The target was an ABM domain-containing protein from Pseudomonas: MEIGFMSGLMKSAMGFEVNMDDEFADKICNILGLLEIGSSGVAGCELRKVAESNSWIIEFFWRDEQSMHAHFRSCQLQELIKLLASRSRKIVFECDSE

The starting antibody Fv, numbered sequentially along each chain, was: VH: DVQLQESGPGLVKPSQSLSLTCSVTGYPIAFANFWNWIRQFPGNKLEWMGYIRGLDYTRYNPSLKNRVSITRDTSKNQFFLKLNSVTAEDTARYYCTRGGYPSAYWGQGTLVTVSA VL: DIVMTQSQKFMSTSVGDRVSITCKASQNIKNYLAWYQQKPGQSPKLLIYSANKRFTGVPDRFTGSGSGTDFTLTINNMKSEDLADYFCQQGYTAPFTFGAGTKLELK

Backbone model:
């Protein structure tokens, strides 16, 4: 299911460290949900925990490279970074080299 | 081309449990989004019942007084509603949706009648 | 719980009119407000999110406005296919409550 859907999509990720609670995770997921229904070109997003404690990854799946690059300059990304920065550390970005 | 489809019994007796399945196609439910159950009563009033989201976190409407549980099976791309101790007041059309407060995608809804 | 009030249960209008449907929140919800359209026998459909942003495919005659506690859905150049129930929903804090709806009717 997931592999077939994600085939041909560009990926990017944000990594961060936070002592996650339910309300903070809700705020993150709400911003991610709004990205999916807007005109950003996001096909999907996933929030997951790295096996170690307090490390988290948001994966973004993009319909095309232009949409992914536009997001890096977007107000939505700025809003997400501001939220993450309020409680998180080691915010890093990764892009799919494809 | 995201599609949601509710399924389950249309008639439930009082004091029993209501169980519904939402089958999702065209989008993985493992993604960080909200997967909701929303019901619509006779007279058109809408009530958000709860969601399950990424990390299997759930949140429920307190009005349901802990009668509700929402679970998912990401390998089948399905999520589920269980509502315990139903009464006639739980008669409604039940929808599954994708998206939190802006539910962008809705199933067709399934009518559940609670009657003796 | 945040109470969402749609004071107009029914509204009568004519094709071509400008129609405004209101929704009031019992406390400040910023711009976390959505509008839905529901036609008879159909599921609700998202029209507006974040108070003023149109969902994909929604005609530009539908506009949302407001912030805080007072919100408005405006339909410019009313068409017969716009006959429906309209619901607001707040997404600021759970439970994500809906207004009681406004039914739009043609004269």
């Amino acid at each position: 299911m997931e592999i077939g859907f994600m085939s041909g999509l560009m990926k990017s990720a944000m990594g961060f460290e936070v002592n996650m609670d339910d309300e903070f995770a809700d705020k993150i997921c709400n911003i991610l949900g709004l990205l999916e229904i807007g005109s950003s070109g996001v096909a999907g997003c996933e929030l997951r925990k790295v096996a170690e404690s307090n490390s988290w990854i948001i994966e973004f799946f993009w319909r095309d490279e232009q949409s992914m690059h536009a997001h890096f300059r977007s107000c939505q990304l700025q809003e997400l970074i501001k939220l993450l920065a309020s409680r998180s550390r080691k915010i890093v970005f990764e892009c799919d080299s494809e | 081309d995201v599609q949601l489809q509710e399924s389950g019994p249309g008639l439930v007796k009082p004091s029993q449990s209501l169980s519904l399945t939402c089958s999702v196609t065209g989008y993985p439910i493992a993604f960080a989004n909200f997967w909701n159950w929303i019901r619509q009563f006779p007279g058109n009033k809408l009530e958000w019942m709860g969601y399950i989201r990424g990390l299997d976190y759930t949140r429920y409407n307190p009005s349901l007084k802990n009668r509700v549980s929402i679970t998912r099976d990401t390998s089948k791309n399905q999520f589920f509603l269980k509502l315990n101790s139903v009464t006639a007041e739980d008669t409604a059309r039940y929808y599954c949706t994708r998206g939190g407060y802006p539910s962008a995608y809705w199933g067709q809804g399934t009518l559940v009648t609670v009657s003796a | 719980d945040i109470v969402m009030t749609q004071s107009q249960k029914f509204m009568s209008t004519s094709v071509g009119d400008r129609v405004s449907i209101t929704c009031k929140a019992s406390q400040n919800i910023k711009n976390y407000l959505a509008w839905y359209q529901q036609k008879p026998g159909q599921s609700p459909k998202l029209l507006i999110y974040s108070a003023n942003k149109r969902f994909t495919g929604v005609p530009d005659r539908f506009t949302g406005s407001g912030s805080g506690t007072d919100f408005t859905l405006t339909i410019n150049n009313m068409k017969s296919e716009d006959l429906a129930d309209y619901f607001c929903q707040q997404g600021y804090t759970a439970p994500f409550t809906f207004g009681a709806g406004t039914k739009l009717e043609l004269k």

All structures and binding outcomes here came from a model, and none was measured.

The first variant paired heavy-chain Leu55Pro with Tyr101Arg and was predicted to bind better than the starting design. In CDR-H3, Tyr101 had rested against target Asn30. Arginine kept that contact, added a backbone hydrogen bond to it and formed a salt bridge with target Asp26. In CDR-H2, proline gave up leucine's faint contacts with target Leu47, Lys49 and Trp56. Neither swap was tested alone, so neither could take the credit, and both entered the running best.

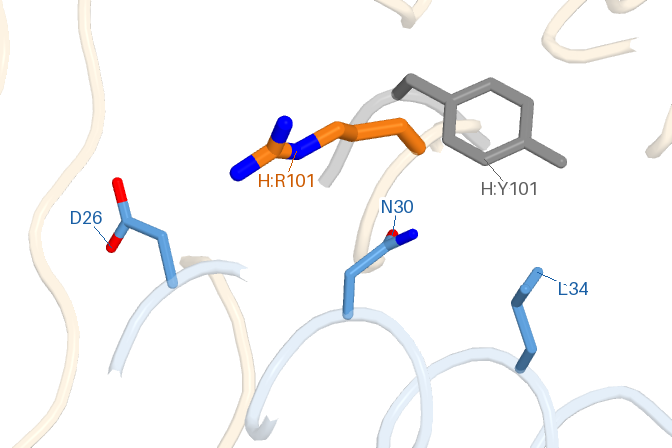
Heavy-chain Tyr101Arg beside target Asp26, Asn30 and Leu34, with the old side chain gray, the new one orange and target residues blue. In every panel, a dashed line is a polar contact in that particular model; a bond that most other predictions lack is treated as absent in the text.

The running best was modified through heavy-chain Tyr57Val, and its predicted affinity held steady. The CDR-H2 tyrosine had lain against target Asp22, which the shorter valine hardly reached, and the Arg101 salt bridge also disappeared. Neither contact seemed essential. The swap was not kept.

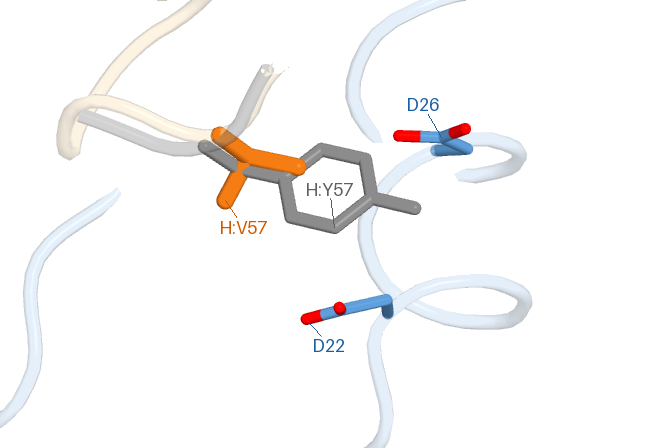
Heavy-chain Tyr57Val with target Asp22 and Asp26.

Here is what heavy-chain Pro102Lys did: it lowered predicted affinity sharply. The CDR-H3 proline had sat against target Ile37, whereas lysine only grazed Leu34 and Ile37. A flexible, charged side chain probably suited this hydrophobic helix face poorly, and the loop may have missed proline's rigidity. Proline stayed.

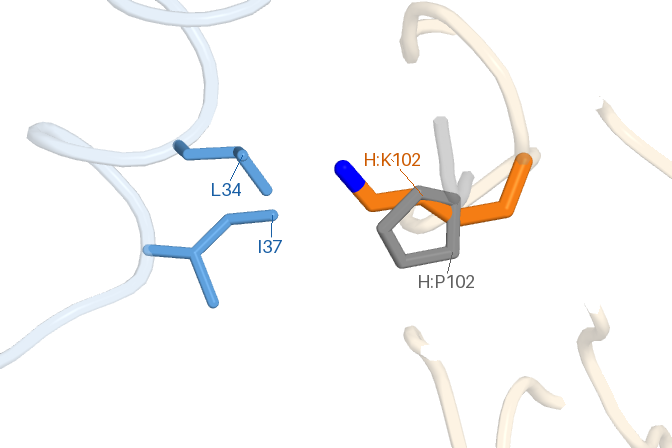
Heavy-chain Pro102Lys with target Leu34 and Ile37.

Heavy-chain Phe31Tyr with Arg53Lys was predicted to bind far worse than the running best. In CDR-H1, Phe31 had covered target Gly44, Cys45, Glu46 and Phe61. In CDR-H2, Arg53 had bridged to target Asp26, hydrogen-bonded to the Asp22 backbone and lain along Ala25 and Cys29. The model could not place this variant reliably, so its contacts explained nothing. Both swaps looked conservative, but either a buried hydroxyl or the loss of arginine's branched hydrogen-bonding tip could have been costly. Both were dropped.

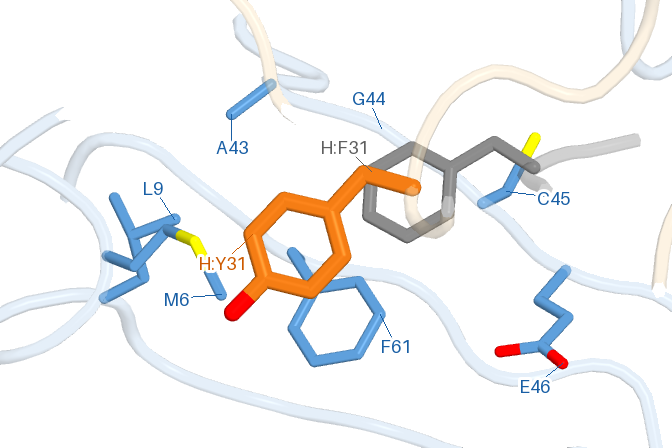
Heavy-chain Phe31Tyr with target Met6, Leu9, Gly44, Cys45, Glu46 and Phe61.

With the binder modified through heavy-chain Ala32Gly, predicted affinity stayed about level. Glycine lost alanine's contacts with target Glu46 and Leu47 but preserved the main-chain hydrogen bond to Cys45. That bond to the target strand, which needs no side chain, appeared to matter more than the methyl group. Alanine was retained.

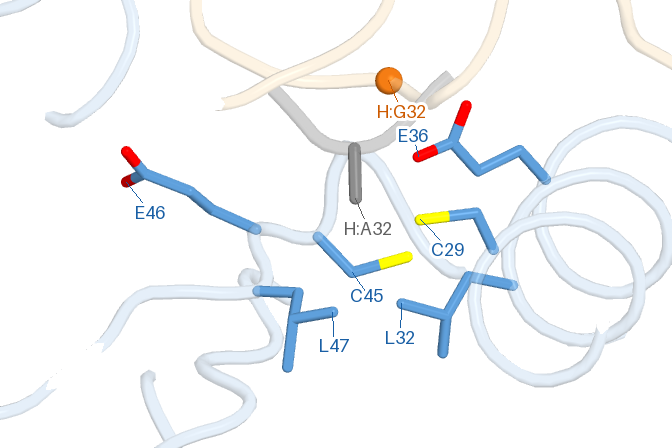
Heavy-chain Ala32Gly with target Leu32, Cys45, Glu46 and Leu47.

What heavy-chain Ala30Thr did was raise predicted affinity. Both residues merely brushed target Glu46 from CDR-H1, so direct contacts did not explain the gain. Nearby, heavy-chain Tyr27 picked up target Phe5 and Ala32 traded Glu46 for Leu32, perhaps reflecting a slightly reseated loop. The Arg101 salt bridge was lost despite the improvement. Thr30 joined the running best.

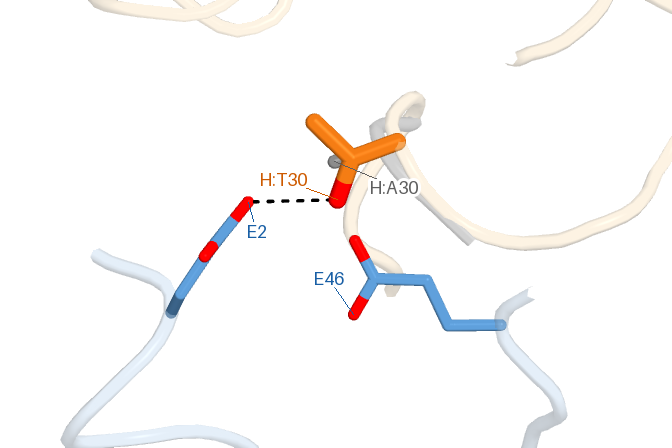
Heavy-chain Ala30Thr with target Glu2 and Glu46.

Heavy-chain Gly100Phe came out worse in prediction than the running best. Like glycine, the CDR-H3 phenylalanine made only glancing contact with target Asn30. Meanwhile, Asn30 lost its contact with heavy-chain Phe34 and its hydrogen bond to the Arg101 backbone. The ring apparently disturbed its neighbors without finding a surface of its own, and it was dropped.

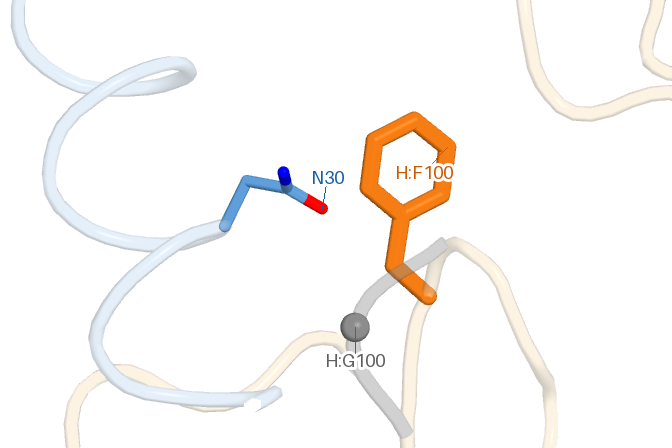
Heavy-chain Gly100Phe with target Asn30.

The binder was next modified through heavy-chain Ala104Phe, and its predicted affinity changed little. Alanine had scarcely reached target Ile37, while the ring lay across Gly33, Leu34 and Ile37. However, heavy-chain Pro102 lost its contact with Leu34, and CDR-H1 lost contacts with target Phe5 and Glu46, which may have offset the gain. The swap was set aside.

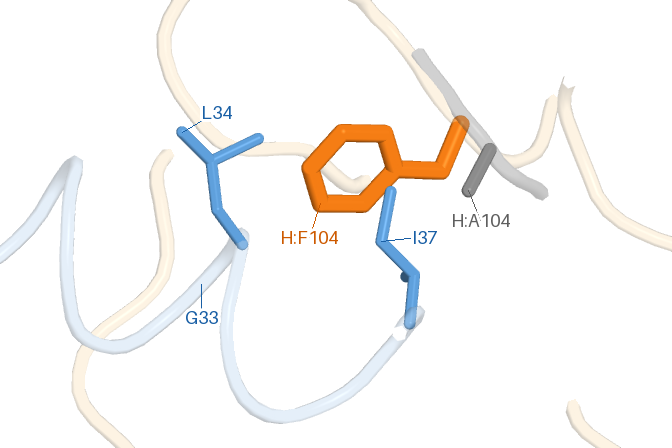
Heavy-chain Ala104Phe with target Gly33, Leu34 and Ile37.

Here is the effect of heavy-chain Gly100Pro: it raised predicted affinity. Where glycine had only skimmed target Asn30, proline settled onto Gly33, Leu34 and Ile37, and heavy-chain Thr30 gained a hydrogen bond to target Glu46. The compact ring probably fitted the helix face that phenylalanine had missed from this position, and it may also have stiffened CDR-H3. Pro100 was carried into the running best.

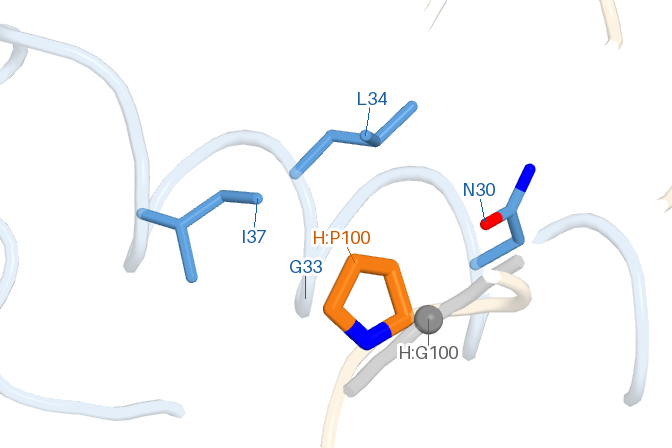
Heavy-chain Gly100Pro with target Asn30, Gly33, Leu34 and Ile37.

Heavy-chain Arg59Lys was predicted to be about equivalent to the running best. Lysine made the same salt bridge from CDR-H2 to target Asp26 as arginine had, suggesting that either positive side chain could serve here. Arginine remained.

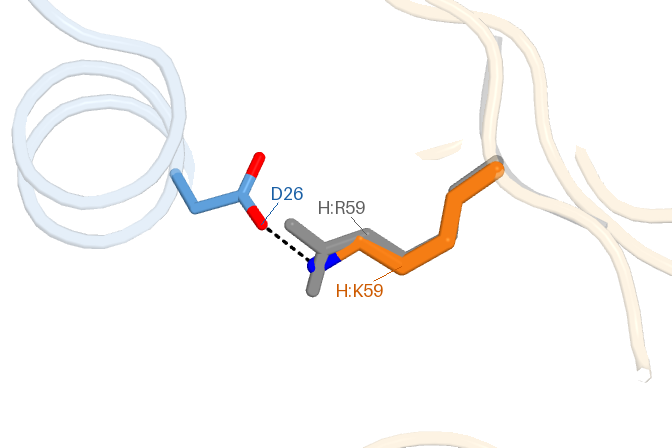
Heavy-chain Arg59Lys with target Asp26.

When the binder was modified through heavy-chain Ala32Lys, its predicted affinity fell. Alanine had nestled against target Leu32 and Cys45. Lysine kept the main-chain bond and reached Cys29, Leu32, Glu46 and Leu47, but formed no salt bridge. Heavy-chain Gly26 also lost its hydrogen bond to target Glu2, and Pro55 its contact with target Trp56. Since glycine had been tolerated, this largely nonpolar site seemed to prefer something small and uncharged. The swap was discarded.

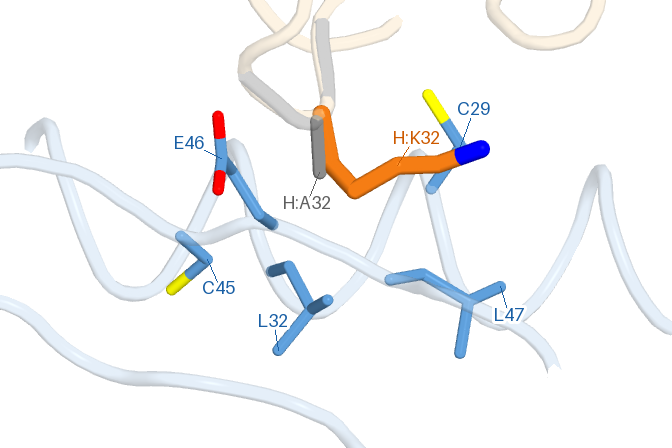
Heavy-chain Ala32Lys with target Cys29, Leu32, Cys45, Glu46 and Leu47.

Here is what heavy-chain Phe31Tyr and Phe34Ala did together: they cut predicted affinity steeply. Phe31 had contacted target Phe5, Met6, Gly44, Cys45 and Phe61, but tyrosine held only Gly44. Phe34 had spanned target Asp26, Cys29 and Asn30, where alanine made no lasting contact. The hydroxyl may have been unwelcome in a hydrophobic pocket, and the missing ring probably left a gap. Their shares of the loss could not be separated, and neither swap was kept.

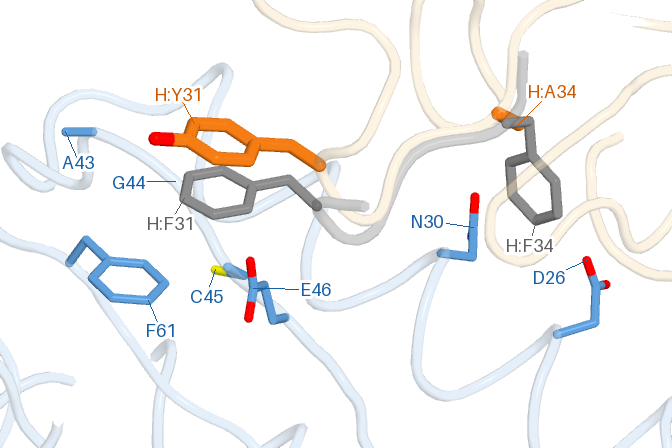
Heavy-chain Phe31Tyr and Phe34Ala with target Asp26, Asn30, Gly44, Cys45 and Phe61.

Heavy-chain Phe34Ser with Tyr105Arg was modelled as far worse than the running best. Serine retained only a faint touch on target Cys29 in place of the ring's broad contact. Tyr105 had only just reached target Glu36, and arginine found no stable partner despite that nearby acid. New hydrogen bonds from heavy-chain Tyr57 and Arg101 evidently did not compensate. Loss of the Phe34 ring was again a plausible cause, though not an isolated one. Both swaps were dropped.

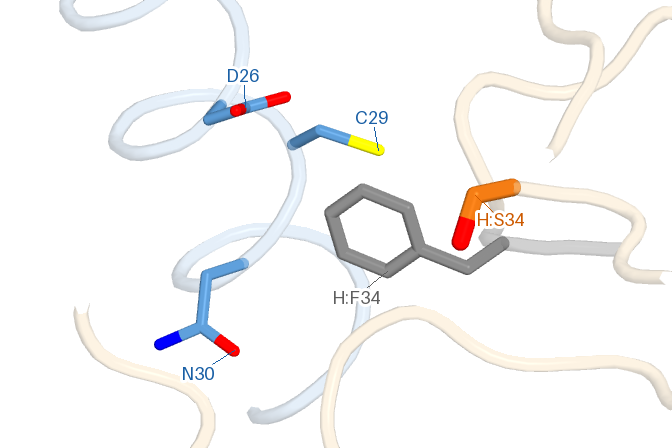
Heavy-chain Phe34Ser with target Asp26, Cys29 and Asn30.

The binder was modified through heavy-chain Arg53Val and Pro100Phe, and its predicted affinity fell a long way. Valine lost arginine's whole hold on the target helix, including the Asp26 salt bridge. Phenylalanine left proline's Gly33, Leu34 and Ile37 patch for target Cys29 and Asn30, and the binder shifted on the target. Phenylalanine had already fared poorly at this position, so the loss could not be assigned to valine alone. Neither was retained.

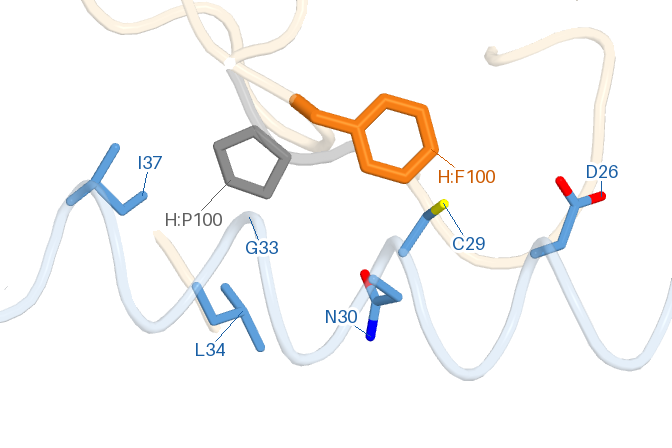
Heavy-chain Pro100Phe with target Cys29, Asn30, Gly33, Leu34 and Ile37.

What heavy-chain Pro28Arg did was leave predicted affinity about the same. The CDR-H1 proline had rested on target Met1 and Phe5. Arginine instead contacted Met6 and bridged to Glu46, while heavy-chain Gly26 lost its bond to target Glu2. The exchange appeared to be roughly even, and proline stayed.

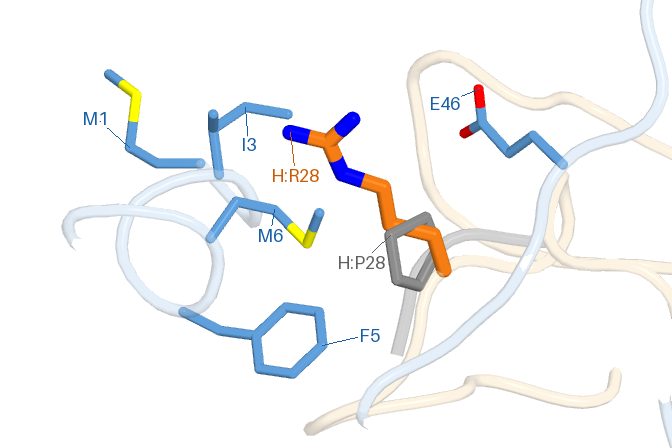
Heavy-chain Pro28Arg with target Met1, Phe5, Met6 and Glu46.

Heavy-chain Gly26Trp was predicted to roughly match the running best. Glycine's backbone hydrogen bond to target Glu2 gave way to light contact with Phe5 and Met6, and heavy-chain Pro28 and Phe31 both lost target Phe5. This edge of CDR-H1 seemed to tolerate bulk without profiting from it, and the swap was not kept.

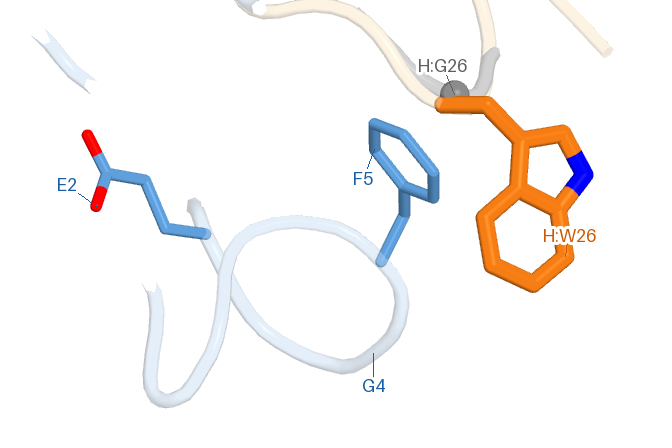
Heavy-chain Gly26Trp with target Glu2, Gly4 and Phe5.

The best design overall carried heavy-chain Ala30Thr, Leu55Pro, Gly100Pro and Tyr101Arg. It had a confidently modelled interface and was predicted to bind far better than the start: VH: DVQLQESGPGLVKPSQSLSLTCSVTGYPITFANFWNWIRQFPGNKLEWMGYIRGPDYTRYNPSLKNRVSITRDTSKNQFFLKLNSVTAEDTARYYCTRGPRPSAYWGQGTLVTVSA VL: DIVMTQSQKFMSTSVGDRVSITCKASQNIKNYLAWYQQKPGQSPKLLIYSANKRFTGVPDRFTGSGSGTDFTLTINNMKSEDLADYFCQQGYTAPFTFGAGTKLELK

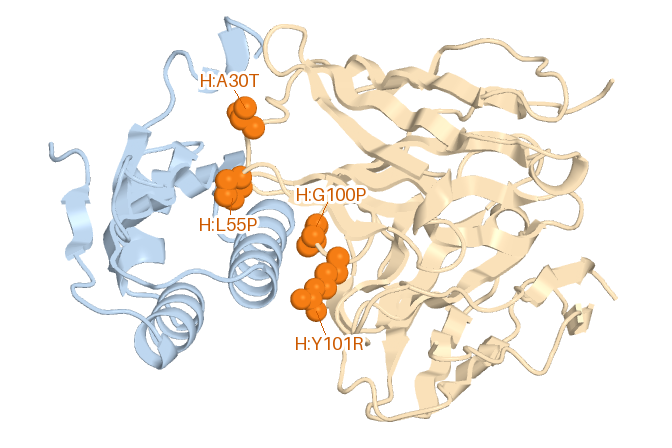
The final complex, with the target pale blue, the binder pale orange and side chains that differ from the start as orange spheres.

Against this target, the predictions favored heavy-chain Phe31 among target Phe5, Met6 and Phe61, a small residue at heavy-chain position 32 bonding to the Cys45 backbone, and Phe34 over target Cys29 and Asn30. They favored positive charge around target Asp26, from heavy-chain Arg53 and either arginine or lysine at 59. Support for Phe31, Phe34 and Arg53 came from their contacts and from paired swaps only. Heavy-chain Tyr27, Asn33 and Arg98 held target Glu36, and light-chain Tyr49 and Phe55 covered target Ile37, but none was varied.

The predictions also favored compact heavy-chain Pro100 on the target's Gly33, Leu34 and Ile37 face, with Pro102 retained, along with Thr30 and the Pro55 and Arg101 pair. They disfavored lysine at heavy-chain 32 or 102, phenylalanine at 100, and the combinations that replaced Phe31, Phe34 or Arg53. Larger side chains at heavy-chain 26, 28 and 104 brought no predicted gain, as each new contact came with losses elsewhere.